User: What surface does this minibinder cover on its target, a GrpB family protein from Hyphomicrobiales?

Target: MKDEPAFNLVDTQDASLRAERLFNEVRLLVAAAVPIADIRHIGATAVPGCLTKGDLDIVVRVLADKFEQADQALSLLFPRNFGSIRTSTFSAFEDSAKAPHLGVQLVAIDGPHDFFHQFAEALKMSPELLQAYNELKMEFAGRDKTTYRRAKDAFIEKALAGYCRRK

Starting binder: SSEIIYFLFILLLTLIRQVIDMMTSGPSRGSRDDDDDTPYGDFEVTEDARRRARRAFRAEIRRLIRKAAIIVQLLLRQV

Structure prediction before any mutation:
């Protein structure tokens, strides 16, 4: 049964503070290994009021011609996430030994996955979008993970289309 | 030079931990889908896809072991 209350404001604020502390440490490590990267805190813990289990997610953005070099460097720092896709423009890493749990997404700038920072910003700029996103998370609690993933991807695509038009 | 030795030692320990974790836990141990904004793998559940994933996992272990060996050799040169 997965119907426990997701989060409260006190828990969300503490999760964000813990994630931010870890981000400051990890950013320095990543910058040493990939000095040309644009490193950003992303995901639910980067967005005030977003429902979260407290994971730290970061995106490491590099020019496309530096992607392979960055991928090899990050693979020496963090375990690969073999449950995620891996392409010539996207790689995922994770470290469950960190507290909070660390996710690292490597993307080629202007590539098909170069959107995590834009989605985080869209959520920060629109309380209505954030509320809709939180409602989506609650609606799919306890549901099939594949169905949730597809609904989440569709939501993100729509949010990014709206965000990019405003730019 | 002591900064280089320290960095190489930390990197070596990190690689050893990664290898041990992979050998004891297997692939995809930290995949999460309930509150992150990252794409999940679109694994087609076919035998070919599973074979490719297992090969990639084993190849990564071998690659990390080779990198660790190189780091050991570099550390030995610092002594």
């Amino acid at each position: 049964m997965k119907d426990e209350p997701a989060f409260n404001l006190v828990d969300t604020q503490d999760a964000s503070l813990r994630a931010e502390r870890l981000f400051n440490e990890v950013r320095l490590l990543v910058a040493a290994a990939v000095p040309i990267a644009d490193i950003r805190h992303i995901g639910a813990t980067a967005v005030p009021g977003c429902l979260t289990k407290g994971d730290l997610d970061i995106v490491v953005r590099v020019l496309a011609d530096k992607f392979e070099q960055a991928d090899q460097a990050l693979s020496l720092l963090f375990p690969r996430n073999f449950g995620s896709i891996r392409t010539s423009t996207f790689s995922a890493f994770e470290d469950s030994a960190k507290a909070p749990h660390l996710g690292v997404q490597l993307v080629a700038i202007d590539g098909p996955h170069d959107f995590f920072h834009q989605f985080a910003e869209a959520l920060k700029m629109s309380p209505e979008l954030l509320q809709a996103y939180n409602e989506l998370k609650m609606e799919f609690a306890g549901r099939d993970k594949t169905t949730y993933r597809r609904a989440k991807d569709a939501f993100i695509e729509k949010a990014l289309a709206g965000y990019c038009r405003r730019k | 030079s002591s900064e280089i030795i320290y960095f190489l030692f930390i990197l070596l320990l990190t690689l050893i931990r990664q290898v041990i974790d992979m050998m004891t836990s297997g692939p995809s141990r930290g995949s999460r889908d309930d509150d992150d904004d990252t794409p999940y793998g679109d694994f087609e559940v076919t035998e070919d896809a599973r074979r490719r994933a297992r090969r990639a996992f084993r190849a990564e272990i071998r690659r990390l072991i080779r990198k660790a060996a190189i780091i050991v050799q570099l550390l030995l040169r610092q002594v």

Model: The binder's first and third helices cover a hydrophobic stretch around target Leu76, Leu77 and Phe82. Its acidic second helix and the following loop reach target Lys53, Arg149 and Lys152, and aromatics including Phe116. All structures and outcomes here are computed, and none has been confirmed by experiment.

User: What does R29V/D36R do?

Model: Binder loop residue Arg29 grazes target Glu94, while Asp36 sits near the like-charged target Asp57 and hydrogen-bonds through its backbone to Lys152. Predicted affinity is essentially unchanged, so the start remains the baseline, the best design so far. The candidate's placement is too uncertain to explain why.

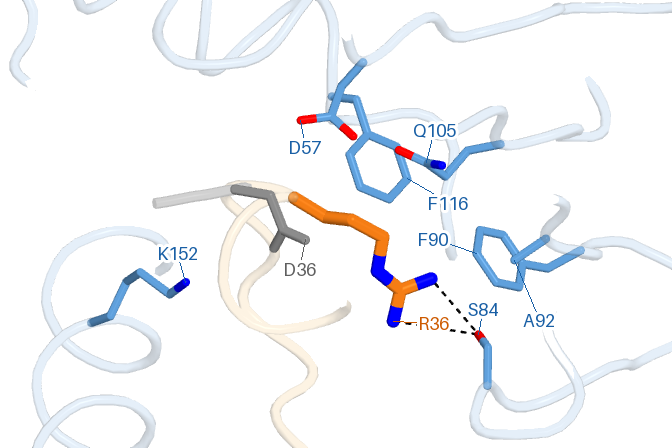
D36R near target Asp57 and Lys152, with the old side chain gray, the new one orange and target residues blue. These views use one predicted model apiece and draw its polar contacts as dashes; only those that persist from model to model count as bonds in the text.

User: And T14S/F43V?

Model: Thr14, in the binder's first helix, rests against target Leu77, and binder loop residue Phe43 brushes target Phe82. The pair is expected to help and becomes the baseline. Ser14 hydrogen-bonds to the backbone of target Leu76 and Leu77, Val43 has no lasting contact, and binder Phe7 gains target Ala32 and Ala33. Serine may let the helix settle closer, though neither substitution is isolated.

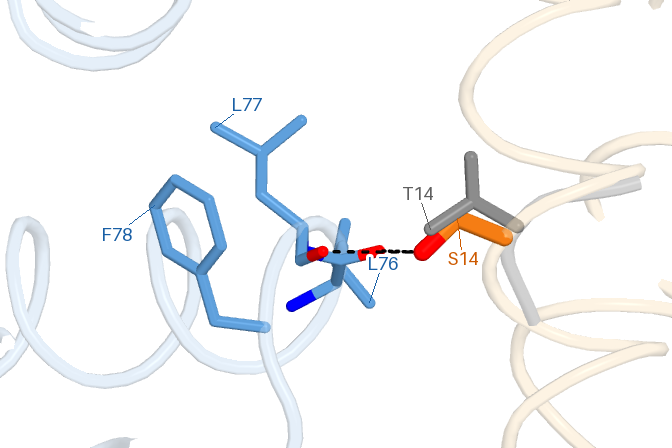
T14S beside target Leu76 and Leu77.

User: What about R17Y/R63W?

Model: Binder Arg17 forms a salt bridge with target Asp95, and Arg63, in the third helix, hydrogen-bonds to target Gln72 and Ser75. Predicted affinity falls sharply, and no reliable arrangement emerges. Losing the salt bridge or adding aromatic bulk could be responsible.

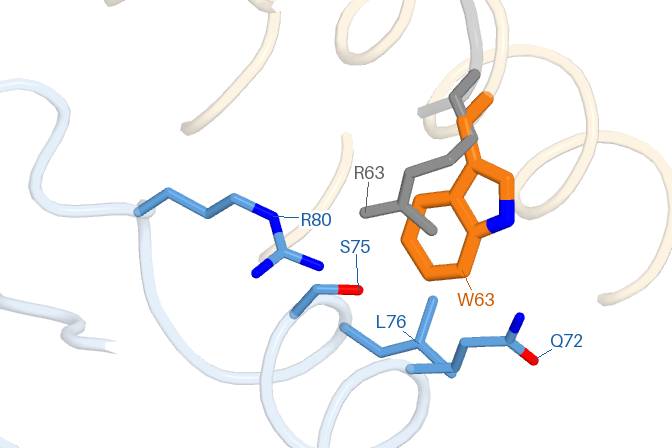
R63W near target Gln72, Ser75 and Arg80.

User: How does Q18N/S31T/D42N fare?

Model: Binder Gln18 hydrogen-bonds to the backbone of target Ser75 and Leu76, binder Ser31 has no stable partner, and Asp42 skims target Lys145. The modelled interaction gets weaker. Asn18 bonds to the target backbone at Ser75 and Phe78, Thr31 and Asn42 touch only lightly, and binder Ser14 loses its hydrogen bonds. The shorter amide at position 18 may shift the helix.

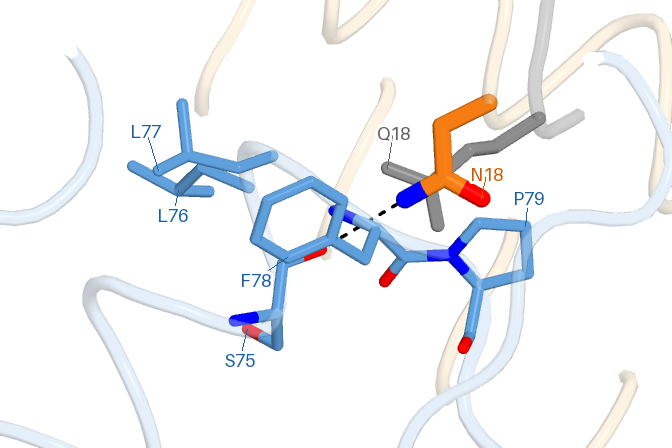
Q18N beside target Ser75, Leu76 and Phe78.

User: And R32F/E60F?

Model: Arg32, in the binder's second helix, lightly touches target Asp55, Glu94 and His101. Glu60, in the third, forms a salt bridge with target Arg80 and lies against Phe82. This candidate is predicted to bind far more weakly, with no dependable placement, possibly because that charge pair is lost.

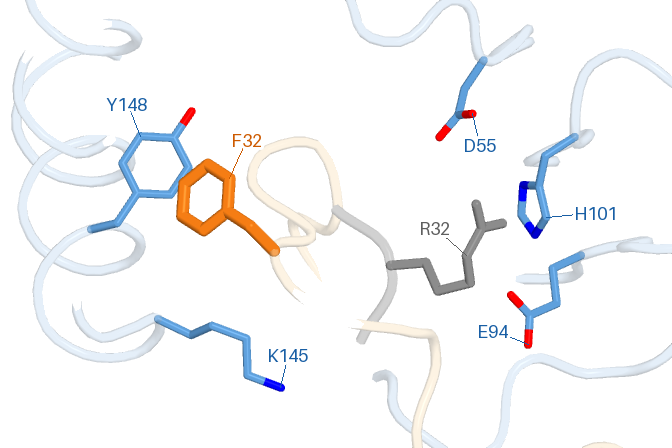
R32F near target Asp55, Glu94 and His101.

User: What happens with L15W/Q18F?

Model: Binder Leu15 leans on target Leu76, next to the backbone that binder Gln18 holds. The pair is expected to hurt badly. Its contacts are unresolved, but large rings may crowd this patch, and phenylalanine cannot replace an amide's hydrogen bonds.

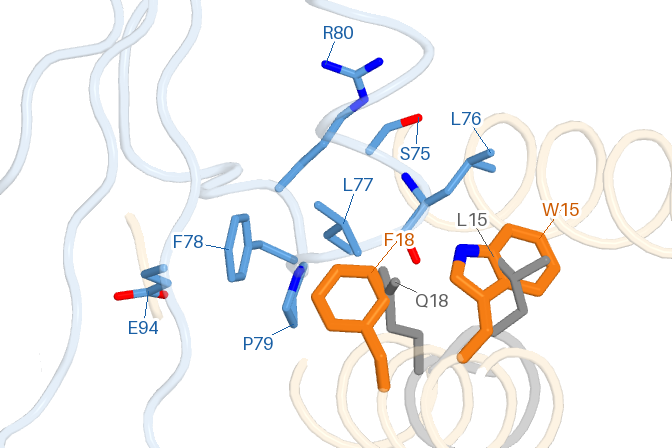
L15W/Q18F around target Ser75, Leu76 and Pro79.

User: And D33S/Y40W?

Model: Binder Asp33 pairs with target Arg149 and bonds through its backbone to Lys152, while binder Tyr40 rests on that same arginine. The modelled interaction holds about steady, so the baseline stays. Ser33 hydrogen-bonds to target Asp55, and Trp40 meets target Ile85, His113 and Phe115. These gains may offset the lost Arg149 contacts.

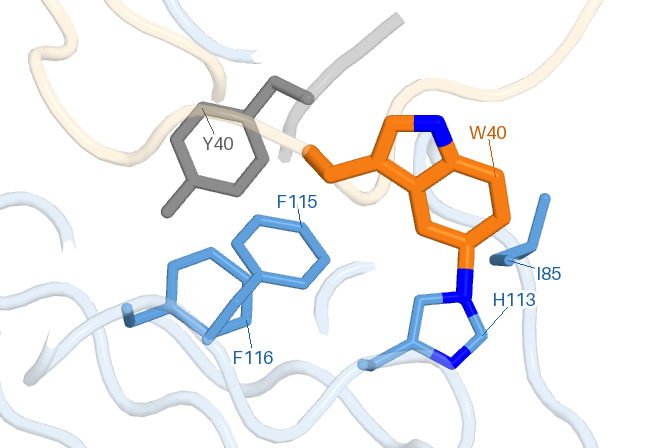
Y40W near target Ile85, His113 and Phe115.

User: What about L11A/L64P?

Model: Binder Leu11 covers target Leu76 and Leu77, and binder Leu64 just reaches target Ser75. Predicted affinity falls steeply, leaving the binder's position uncertain. Alanine offers less hydrophobic surface and proline can disrupt the third helix, so either could contribute.

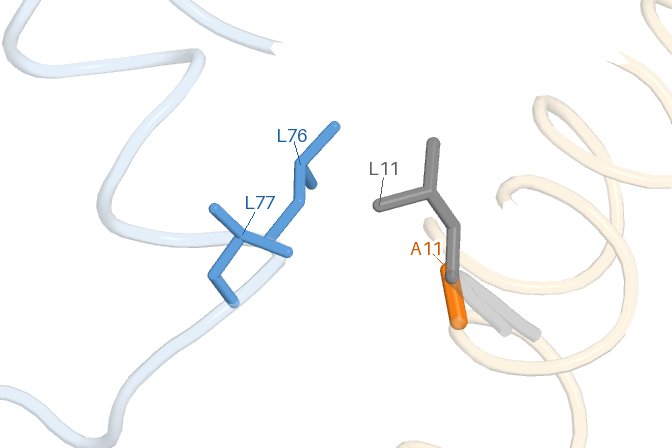
L11A beside target Leu76 and Leu77.

User: And L15E/E60D?

Model: Binder Leu15 contacts target Leu76, and binder Glu60 pairs with target Arg80. The modelled interaction gets much weaker, without a settled geometry. A charge beside leucine is probably costly, and aspartate may be too short for the salt bridge.

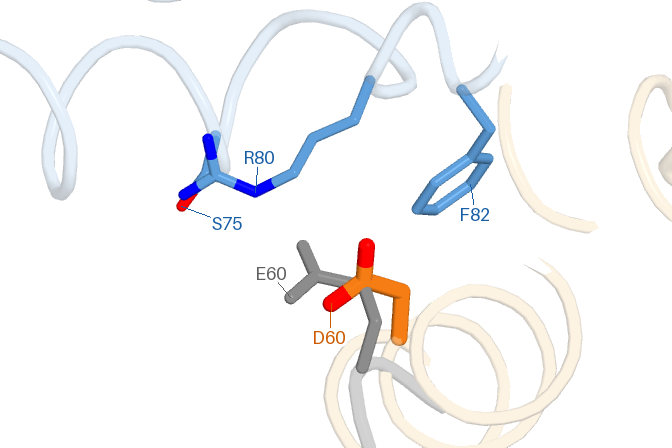
E60D near target Arg80 and Phe82.

User: How about L15K/P39A/R63G?

Model: Binder Leu15 and Arg63 contact the target helix spanning Gln72 to Leu76, while loop residue Pro39 nestles against target Phe90, His113 and Phe116. The set is expected to hurt greatly, and its contacts cannot be assigned. Buried charge, lost ring packing and a helix loosened by glycine are all plausible causes.

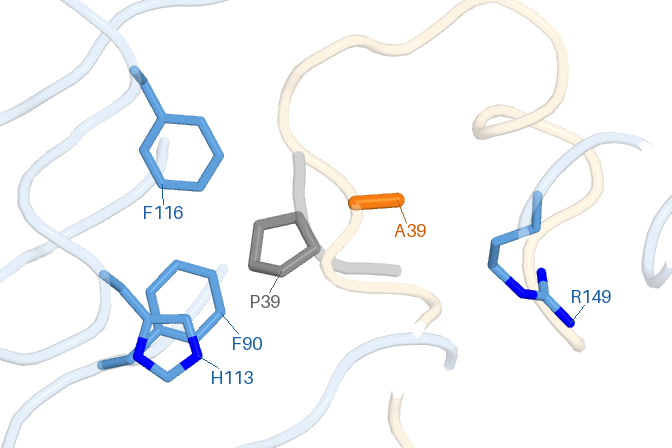
P39A among target Phe90, His113 and Phe116.

User: And R32F/E60D?

Model: Binder Arg32 grazes target Asp55, and binder Glu60 bridges to target Arg80. Predicted affinity falls a long way, with no clear docking position. Keeping the negative charge at position 60 does not rescue R32F/E60F, though either substitution here could be responsible.

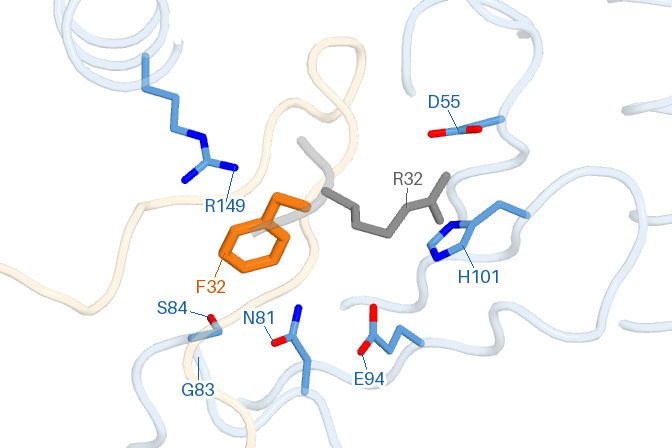
R32F near target Asp55, Asn81 and His101.

User: What about L15Y/R32F?

Model: This changes the binder's contact with target Leu76 and its light touch around target Asp55. The candidate is predicted to bind much more weakly and cannot be placed reliably. Binder Glu60 is intact, which casts suspicion on Phe32 in polar surroundings, but a bulky Tyr15 could also explain it.

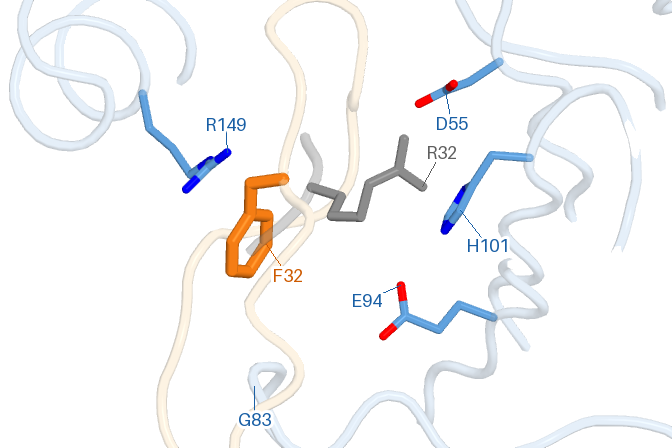
R32F near target Asp55, Glu94 and Arg149.

User: And F7P/G41A?

Model: Binder Phe7 lies on target Ala32 and Ala33, and binder loop residue Gly41 brushes target Gly83. The modelled interaction gets far weaker, and the arrangement is uncertain. Proline removes the aromatic ring and may distort the first helix, though alanine's share is unknown.

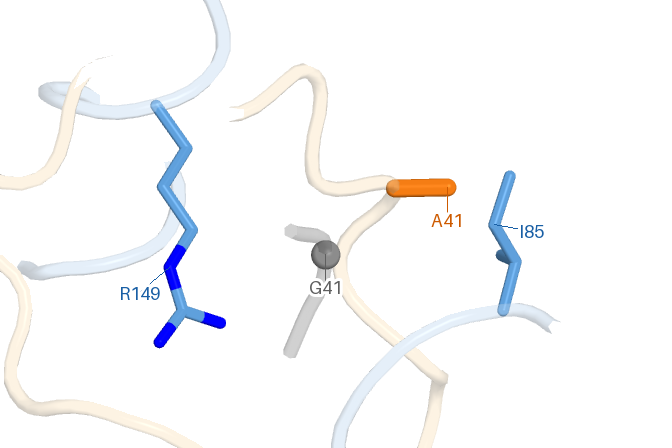
G41A near target Ile85 and Arg149.

User: What does S31P/G41M/D42R/A53R do?

Model: Binder Ser31 and Ala53 lack stable partners, while Gly41 and Asp42 skim target Gly83 and Lys145, respectively. Predicted affinity rises, making this the baseline. Arg53 lies against target Phe82, Arg42 meets target Arg149 despite their like charges, and Pro31 and Met41 touch only lightly. Binder Arg32 also gains a salt bridge with target Asp55. That bridge and the added packing may outweigh the repulsion.

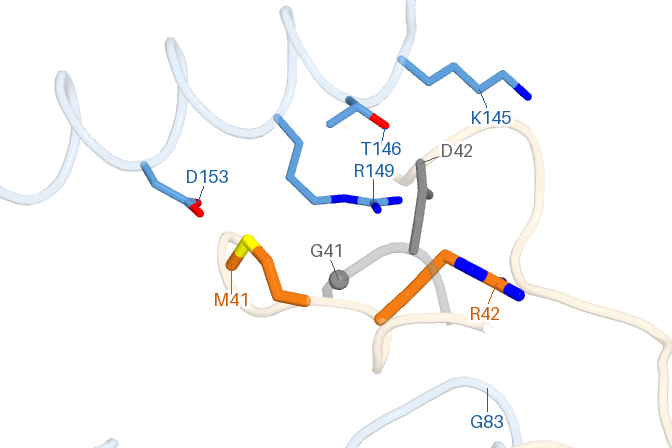
G41M/D42R near target Gly83, Lys145 and Arg149.

User: And D36R/R63S?

Model: Binder Asp36 now contacts target Tyr148 and, through its backbone, Tyr133. Binder Arg63 bonds to target Gln72 and Ser75, close to the positive Arg80. This candidate is predicted to bind more tightly and is carried forward. Arg36 forms salt bridges with target Asp55 and Asp57 and hydrogen-bonds to His101. Ser63 makes little contact, but binder Lys67 takes over the bonds to target Gln72 and Ser75. Better charge matching is a likely reason, although R29V/D36R makes no clear difference, so the accompanying substitutions seem to matter.

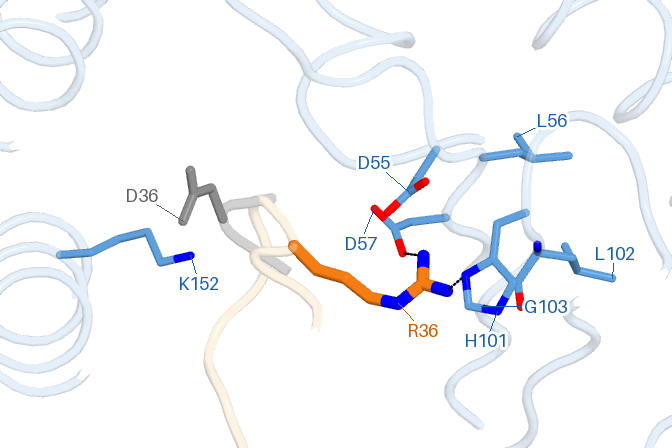
D36R beside target Asp55, Asp57 and His101.

User: How does P31I/R42K/R53A/A56L fare?

Model: Binder Pro31 rests on target Gly83, and binder Arg42 is near target Arg149. Binder Arg53 and Ala56 flank target Phe82, with Arg53 also bonding to its backbone. The set is expected to hurt. Lys42 and Ala53 have no lasting contacts, and Ile31 and Leu56 only glancing ones, suggesting a looser hold around Phe82.

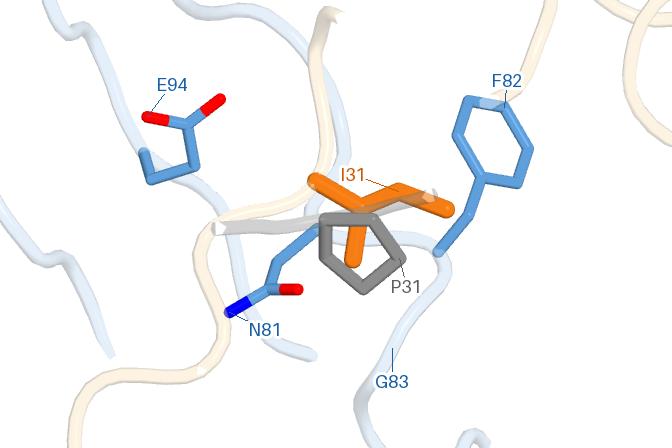
P31I near target Asn81, Phe82 and Gly83.

User: And L15V/S28R/V45D?

Model: Binder Leu15 sits on target Leu76, while binder loop residues Ser28 and Val45 have no regular partners. The modelled interaction gets stronger, giving a new baseline. Val15 keeps the Leu76 contact, and Arg28 and Asp45 stay unengaged. Elsewhere, binder Gln18, Asp33 and Asp34 gain polar contacts with target Leu76, Asn81 and Arg149, respectively. Contacts at the substituted positions do not explain the gain.

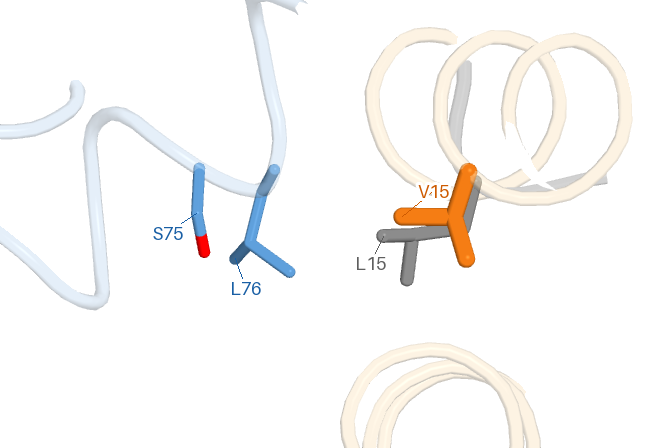
L15V beside target Ser75 and Leu76.

User: What about L11K/R17K/K67Q?

Model: Binder Leu11 covers target Leu76 and Leu77, binder Arg17 pairs with target Asp95, and binder Lys67 bonds to target Gln72 and Ser75. Predicted affinity falls heavily, with no trustworthy placement. Lysine in the hydrophobic patch is a plausible cause, alongside disturbed polar contacts.

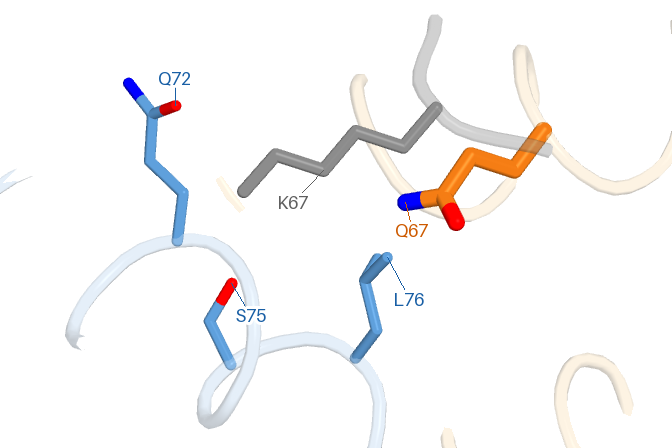
K67Q near target Gln72, Ser75 and Leu76.

User: Which design comes out best overall?

Model: The one combining T14S/F43V, S31P/G41M/D42R/A53R, D36R/R63S and L15V/S28R/V45D. It is predicted to bind far more tightly than the start, with a confidently modelled interface.

Final binder: SSEIIYFLFILLLSVIRQVIDMMTSGPRRGPRDDDRDTPYMRVEDTEDARRRRRRAFRAEIRSLIRKAAIIVQLLLRQV

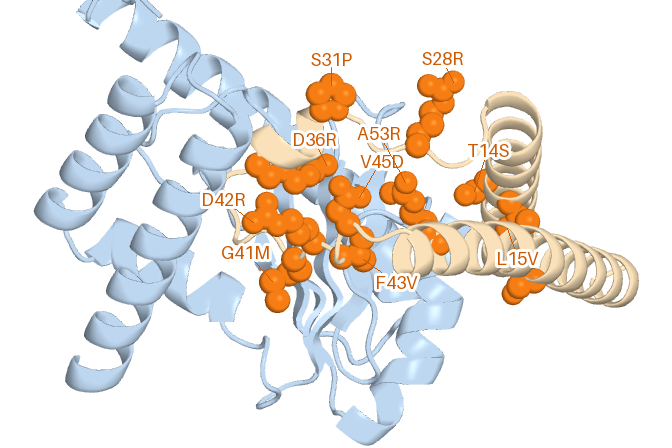
The final complex, with the target pale blue, the binder pale orange and side chains that differ from the start as orange spheres.

User: What does this target want from a binder?

Model: The predictions favor a hydrophobic first helix face, with binder Phe7 on target Ala32 and Ala33, and binder Leu11 and a compact Val15 on target Leu76. Beside them, binder Ser14 and Gln18 supply hydrogen bonds to the target backbone. Binder Met22, Arg53, Ala56 and Phe57 surround target Phe82, while binder Pro39, Met41 and Val43 offer nonpolar surface to the region around target Ile85, Phe115 and Phe116.

They also favor locally matched charges. Binder Arg17, Arg32 and Arg36 face target Asp95, Asp55 and Asp57, and binder Asp34, Asp35, Asp37 and Glu60 face target Arg149, Lys53, Lys137 and Arg80.

Because the substitutions come in groups, individual preferences remain inferences. The predictions argue against charged or aromatic residues at binder position 15, alanine or lysine at 11, phenylalanine at 32, replacing Gln18 or Glu60, and proline within the first or third helix.